# Tuning a minibinder against a bacterial cupin

The target is a bacterial cupin, or possibly one domain of it: MIHRAKDLKCEIREKMRGGNGKVKIEHFWEAGKDLKAKTRLCAKLTLEPGDSIGFHTHDNEEEVYIITRGEAEAEDNGKTEKLFPGDTILTGGGAGHSIKSVGKEPLEVIAVIHCYQ

The starting binder has 73 residues and three helices: SLETLYEMLKQVVEMLNNNPEIRKKNKKKIKEMEKLIKEVEKFLEEGEDEEEEKRLEKEAEEYIDWYDNNYGP

The site spans several of the target's strands and loops. It offers charged side chains, including Lys9, Glu11, Arg13, Arg17 and Arg40, and a hydrophobic group made of Met16, Ile25, Leu41 and Leu45. The binder meets it mainly with helix 1, the end of helix 3 and a short tail.

Every structure here is computed, and every effect rests on a model's assessment of the interface, not on a measurement. Each variant is made from, and compared with, the best design so far, called the parent.

## Met8Gln

Met8, in the binder's helix 1, rests against the target's Arg13. Does Met8Gln compromise binding? No, predicted binding is intact, though with no gain the parent stays. Glutamine only grazes the target's Ile12 and Arg13, which suggests that methionine's packing matters little in this pose.

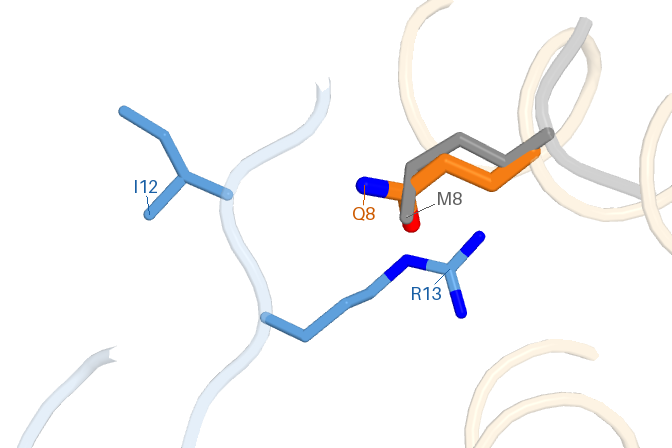
Met8Gln, with the old side chain in gray, the new one in orange, and the target's Ile12 and Arg13 in blue. Each close-up shows one of several predicted models, with close polar atoms joined by dashes; the text goes by what most predictions agree on, which may be fewer bonds.

## Ile22Val + Asp68Pro

The binder's Ile22, in helix 2, just reaches the target's Arg40. Its Asp68, in helix 3, forms a salt bridge with the target's Arg13, packs against Met16 and makes a backbone hydrogen bond to Arg17. Can Ile22Val + Asp68Pro be regarded as beneficial? No, it is predicted to be highly detrimental, and the model finds no reliable pose. Proline removes the charge and may distort the helix, though the valine could contribute too.

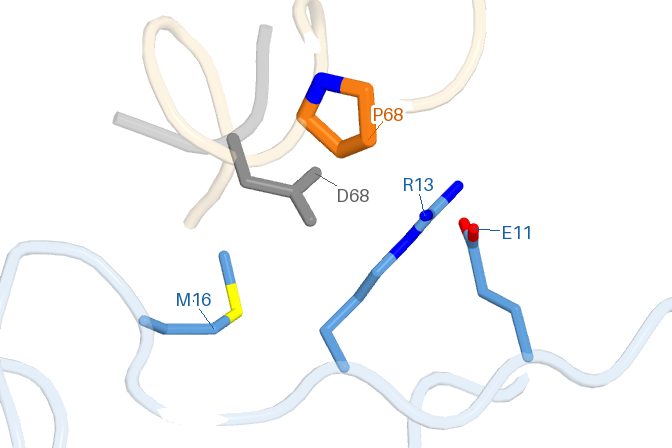
Asp68Pro beside the target's Glu11, Arg13 and Met16.

## Met8Asp + Glu14Pro

In helix 1, Met8 lies against the target's Arg13, and the binder's Glu14 sits near a like charge, the target's Glu30. Is binding enhanced by Met8Asp + Glu14Pro? No, as modelled it is essentially unaltered, and the parent stays.

Asp8 gains a salt bridge to the target's Arg13 but approaches its negative Glu11, while Pro14 meets the target's Gly32. The binder's Asp68 also loses its backbone hydrogen bond. Gains and losses may simply cancel.

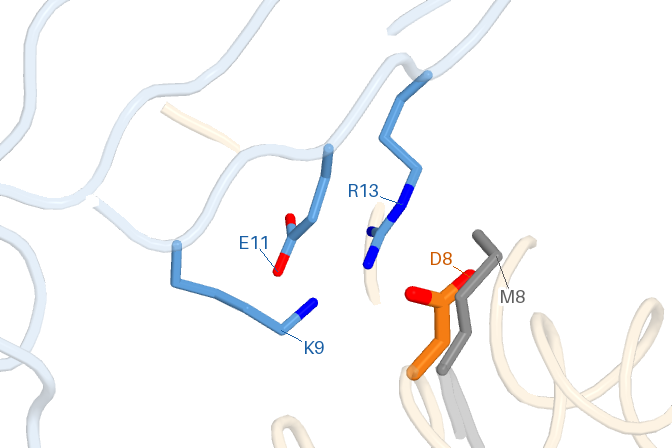
Met8Asp with the target's Lys9, Glu11 and Arg13.

## Glu7Lys + Gly72Leu

The binder's Glu7, in helix 1, has no steady contact, while Gly72 in its tail makes a backbone hydrogen bond to the target's Arg17. Does Glu7Lys + Gly72Leu hurt binding? Yes, it hurts predicted binding.

Lys7 finds no partner either. Leu72 packs against the target's Arg13, Met16 and Ile25, but the pose shifts and the binder's Asn18 loses its packing on the target's Ala31 and Gly32. Making room for leucine may cost more than its contacts repay.

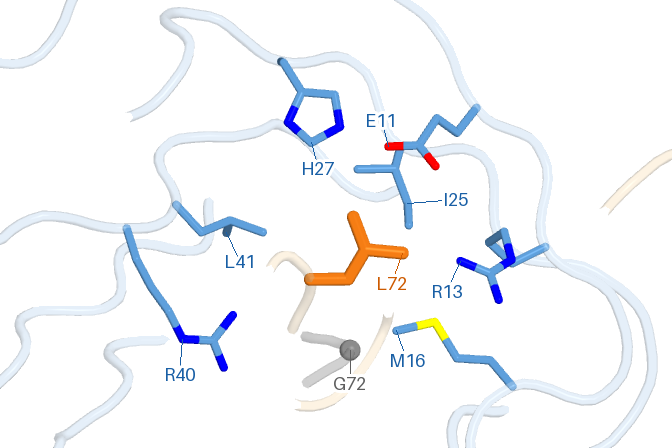
Gly72Leu among target residues including Arg13, Met16, Ile25 and Arg40.

## Asp68Gln + Asn70Asp

On helix 3, Asp68 pairs with the target's Arg13, and Asn70 makes a backbone hydrogen bond to the target's Arg17. Does Asp68Gln + Asn70Asp tend to improve or spoil binding? It is expected to spoil it badly, leaving the binder's placement uncertain. An acid two positions along apparently cannot stand in for Asp68, and may do harm itself.

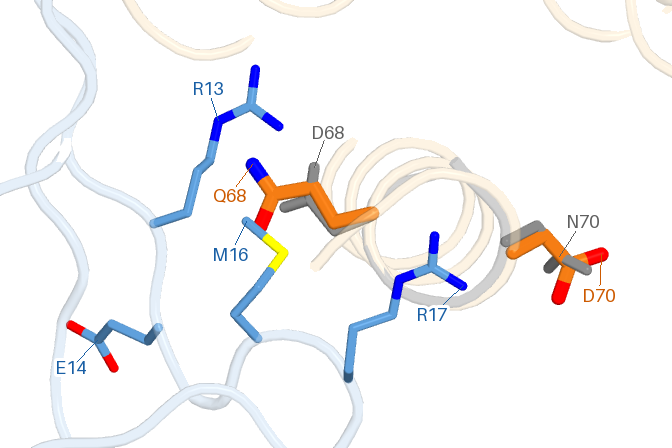
Asp68Gln + Asn70Asp laid onto the parent's pose, near the target's Arg13, Glu14, Met16 and Arg17.

## Ile22Val + Asp68Glu

The binder's Ile22 brushes the target's Arg40, and its Asp68 holds the salt bridge to the target's Arg13. Does Ile22Val + Asp68Glu compromise binding? Yes, computed binding is compromised, and no convincing pose emerges. Glutamate keeps the charge but is one carbon longer, so reach may matter here, although the valine's effect cannot be separated out.

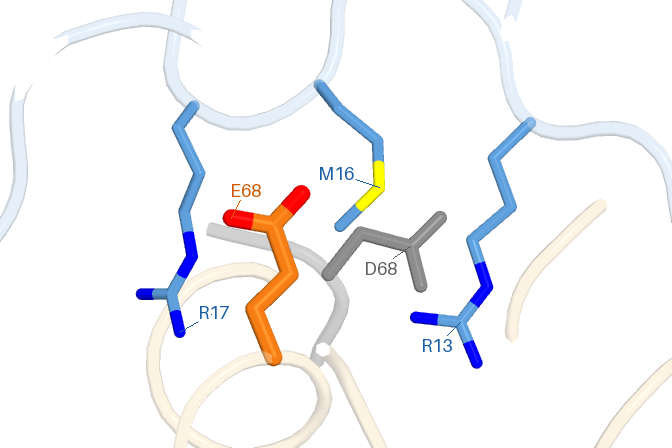
Asp68Glu with the target's Arg13, Met16 and Arg17.

## Ile64Trp + Tyr67His

In helix 3, Ile64 leans on the target's Arg13, and Tyr67 lightly contacts the target's Arg13 and Arg40. Is Ile64Trp + Tyr67His beneficial for engaging the target? No, the prediction is strongly detrimental, with no trustworthy pose to inspect. Tryptophan may crowd the target's Arg13, or histidine may be a poor substitute for the larger tyrosine.

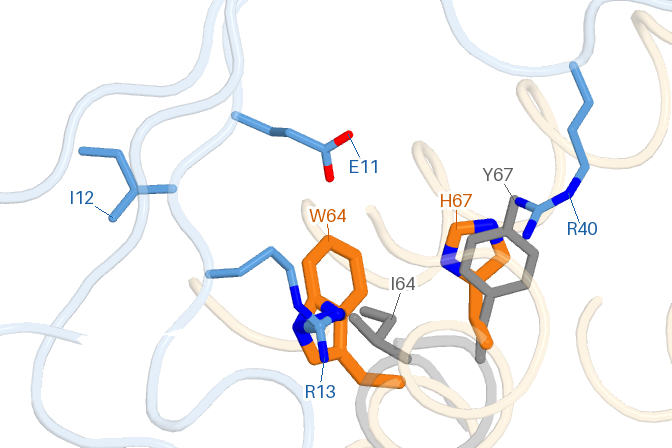
Ile64Trp + Tyr67His near the target's Glu11, Ile12, Arg13 and Arg40.

## Asp68Ala + Asn69Asp

The binder's Asp68 and Asn69 both make backbone hydrogen bonds to the target's Arg17, and Asp68 also bridges to its Arg13. Is binding enhanced by Asp68Ala + Asn69Asp? No, predicted binding is diminished, and the model cannot place the binder with confidence. Alanine cannot form the salt bridge, which is a plausible cause.

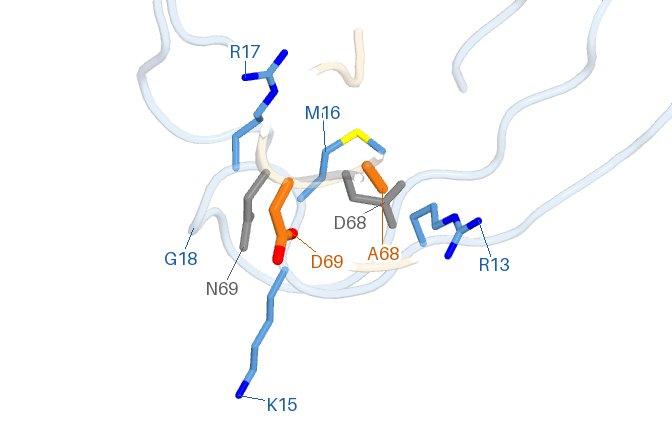
Asp68Ala + Asn69Asp beside target residues including Arg13, Met16 and Arg17.

## Asn70Asp + Gly72Tyr

Where helix 3 runs into the tail, Asn70 and Gly72 each make a backbone hydrogen bond to the target's Arg17. Does Asn70Asp + Gly72Tyr hurt binding? Yes, it hurts modelled binding severely, and the pose is left in doubt. The tail may need glycine's small size and flexibility, though the new acid could share the blame.

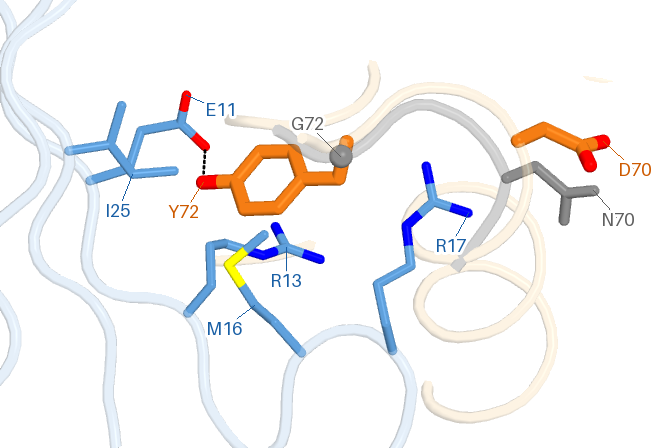
Asn70Asp + Gly72Tyr with target residues including Arg13, Met16, Arg17 and Ile25.

## Asp68Trp + Gly72Tyr

Between them, the binder's Asp68 and Gly72 engage the target's Arg13, Met16 and Arg17. Does Asp68Trp + Gly72Tyr improve binding or spoil it? It is predicted to spoil it by a wide margin, without any dependable pose. Two large rings probably fit poorly here, and neither supplies a negative charge.

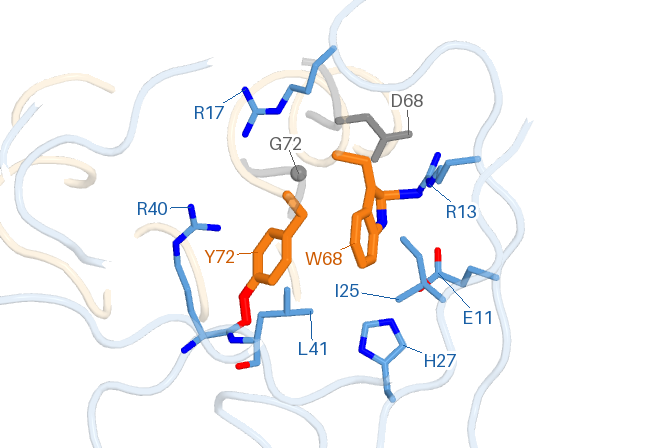
Asp68Trp + Gly72Tyr among target residues including Arg13, Arg17, Ile25 and Leu41.

## Ile22Lys

Ile22, in helix 2, makes only glancing contact with the target's Arg40. Does Ile22Lys compromise binding? It doesn't; it strengthens predicted binding, and this variant becomes the parent.

Lys22 itself only skims the target's Ala31, but the pose shifts. The binder's Thr4 and Met8 now pack against the target's Glu14, and its Gln11 hydrogen bonds to the backbone of the target's Ile12. The binder's own Glu14 escapes the like charge of the target's Glu30, while its Asn18 gives up some packing. The benefit probably comes from this reseating of helix 1, though the contacts don't explain why lysine causes it.

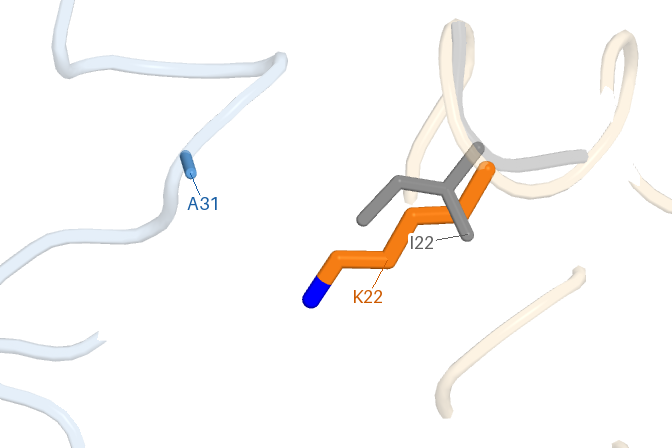
Ile22Lys near the target's Ala31, with the old binder laid onto the new pose.

## Met8Gln + Asn69Asp

The binder's Met8 now lies against the target's Arg13 and Glu14, while its Asn69 scarcely reaches the target's Arg17 and Arg40. Can Met8Gln + Asn69Asp be regarded as beneficial? Yes, it is computed to be beneficial, and both changes are carried forward.

Gln8 hydrogen bonds to the target's Arg13 and to the backbone of its Ile12 and Glu14. An amide can both donate and accept hydrogen bonds, which suits exposed strand backbone. Asp69 adds a salt bridge to the target's Arg17. Met8Gln alone was neutral earlier, so it may depend on the shifted pose, or Asp69 may supply the gain now that Asp68 is retained.

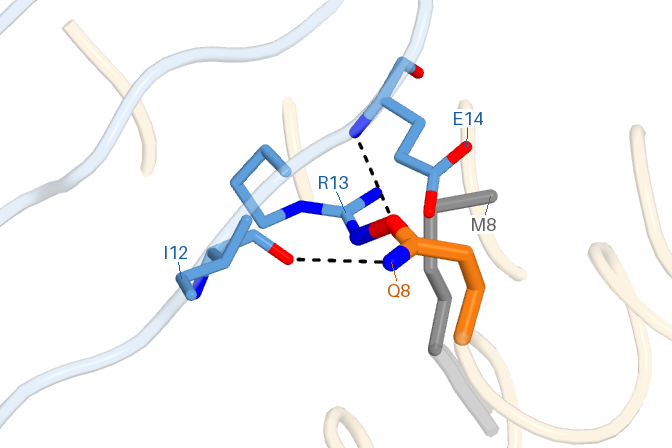
Met8Gln alongside the target's Ile12, Arg13 and Glu14.

## Gln11Leu + Glu21Gln

Gln11, in helix 1, packs against the target's Glu11 and bonds to the backbone of its Ile12. Glu21, in helix 2, rests on the target's Gly32. Is binding enhanced by Gln11Leu + Glu21Gln? No, expected binding is greatly diminished, and the model settles on no clear pose. Leucine's side chain cannot hydrogen bond, a likely cost, though losing the charge at position 21 may also matter.

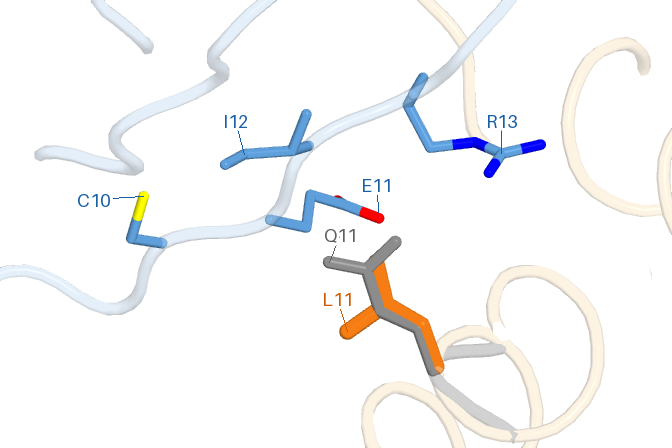
Gln11Leu laid onto the parent's pose, beside the target's Cys10, Glu11, Ile12 and Arg13.

## Pro20Thr + Asp69Tyr

Pro20, in helix 2, grazes the target's Gly32, and the binder's Asp69 pairs with the target's Arg17. Does Pro20Thr + Asp69Tyr hurt binding? Yes, in the prediction it does. Thr20 has no steady contact, and Tyr69 only brushes the target's Arg17, Arg40 and Asp59. The lost salt bridge is the simplest explanation.

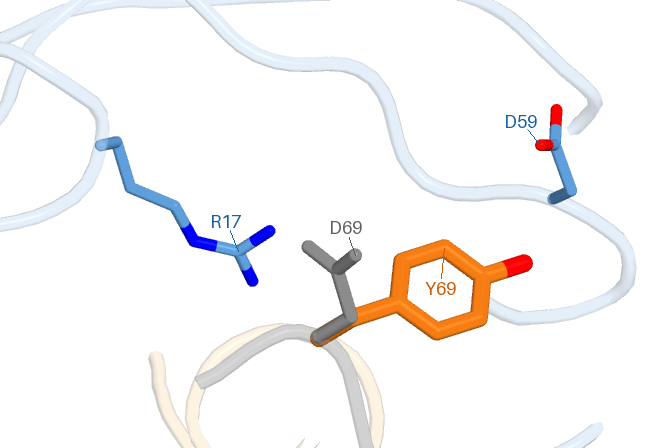
Asp69Tyr with the target's Arg17 and Asp59.

## Asn18Asp + Ile64Leu

Asn18, at the end of helix 1, is now in loose contact with the target's Lys9 and Lys33, as is the binder's Ile64 with the target's Arg13. Does Asn18Asp + Ile64Leu tend to improve or spoil binding? It improves predicted binding, and the variant becomes the parent.

Asp18 forms a salt bridge with the target's Lys9, while the binder's Leu64 and Tyr67 both pack against the target's Arg13. Charge pairing and a closer fit along the long arginine side chain could each contribute.

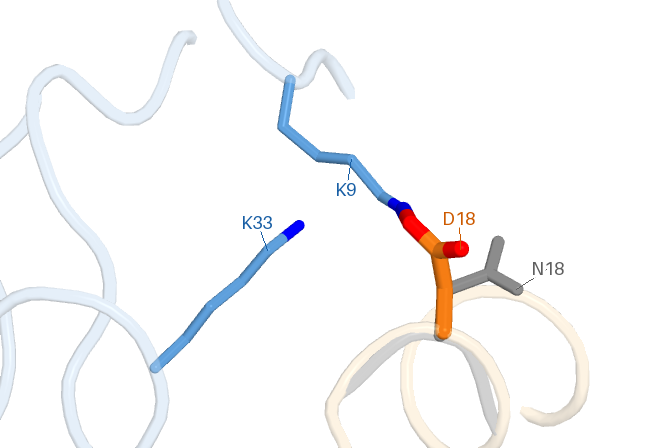
Asn18Asp with the target's Lys9 and Lys33.

## Met15Glu

Met15, in helix 1, lies against the target's Lys9 and Glu11. Does Met15Glu compromise binding? Yes, modelled binding is heavily compromised.

Glu15 gains a salt bridge to the target's Lys9 but sits close to its negative Glu11, and the binder's Gln8, Gln11 and Asp18 all lose packing. Repulsion seems to unsettle helix 1, whereas neutral methionine can lie beside both charges.

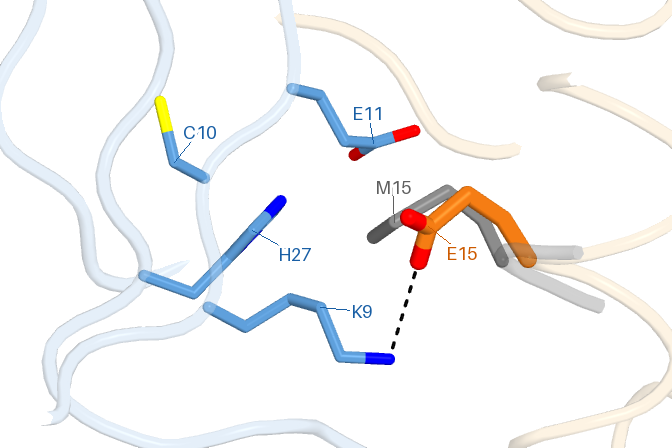
Met15Glu near the target's Lys9, Cys10, Glu11 and His27.

## Tyr71Phe

Tyr71, at the end of helix 3, is in slight contact with the target's Arg40 and Leu41. Is Tyr71Phe beneficial for engaging the target? No, it is predicted to be inconsequential, so tyrosine stays. Phenylalanine keeps the same light contacts, suggesting that the hydroxyl adds little.

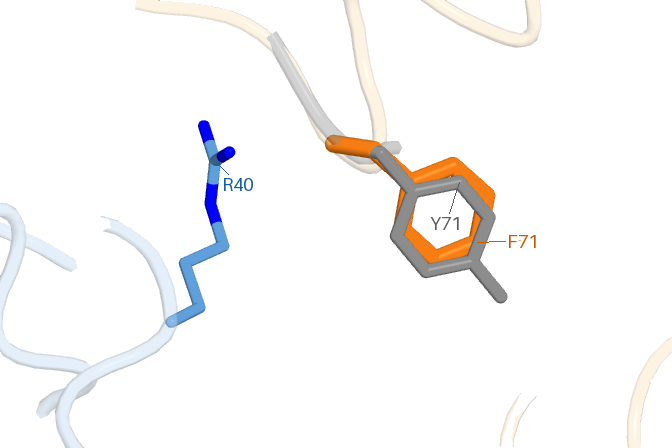
Tyr71Phe beside the target's Arg40.

## What this cupin wants from a binder

The best design overall carries Met8Gln + Asn18Asp + Ile22Lys + Ile64Leu + Asn69Asp. Its interface is modelled with confidence, and its predicted binding is far better than the starting design's.

Its sequence is: SLETLYEQLKQVVEMLNDNPEKRKKNKKKIKEMEKLIKEVEKFLEEGEDEEEEKRLEKEAEEYLDWYDDNYGP

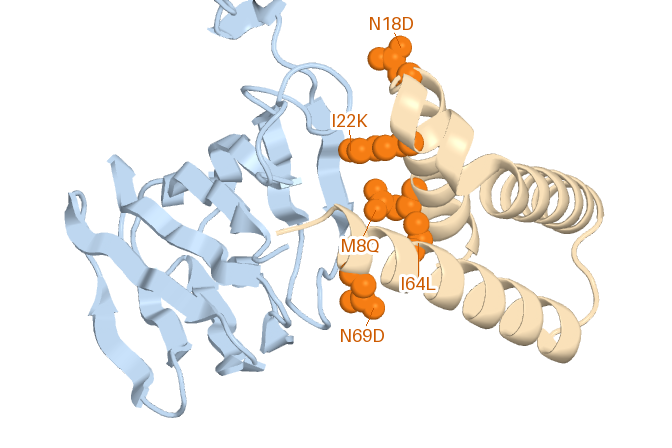
The final complex, with the target in pale blue, the binder in pale orange and the side chains that differ from the start as orange spheres.

The predictions favor short acids facing the target's positive charges: the binder's Asp68 at the target's Arg13, Asp69 at its Arg17 and Asp18 at its Lys9. Every variant that replaces Asp68 fares worse, even with glutamate, although each carries a second change.

Along helix 1, they favor glutamines at positions 8 and 11 to bond with the target's strand backbone, and neutral Met15 over the target's Lys9 and Glu11. The binder's Lys22 appears to help indirectly, through the pose. On helix 3, Leu64 and Tyr67 pack around the target's Arg13. In the tail, a small Gly72 precedes Pro73, which was never varied and nestles against the target's Met16, Ile25, Leu41 and Leu45.

The clearest thing to avoid is glutamate at binder position 15, next to the target's Glu11. On the evidence of paired changes, the predictions also disfavor bulky side chains at 72, aspartate at 70, leucine at 11, tyrosine at 69, and tryptophan at 64 with histidine at 67. A new salt bridge seems to pay off here only when it avoids nearby like charges and leaves the surrounding contacts in place.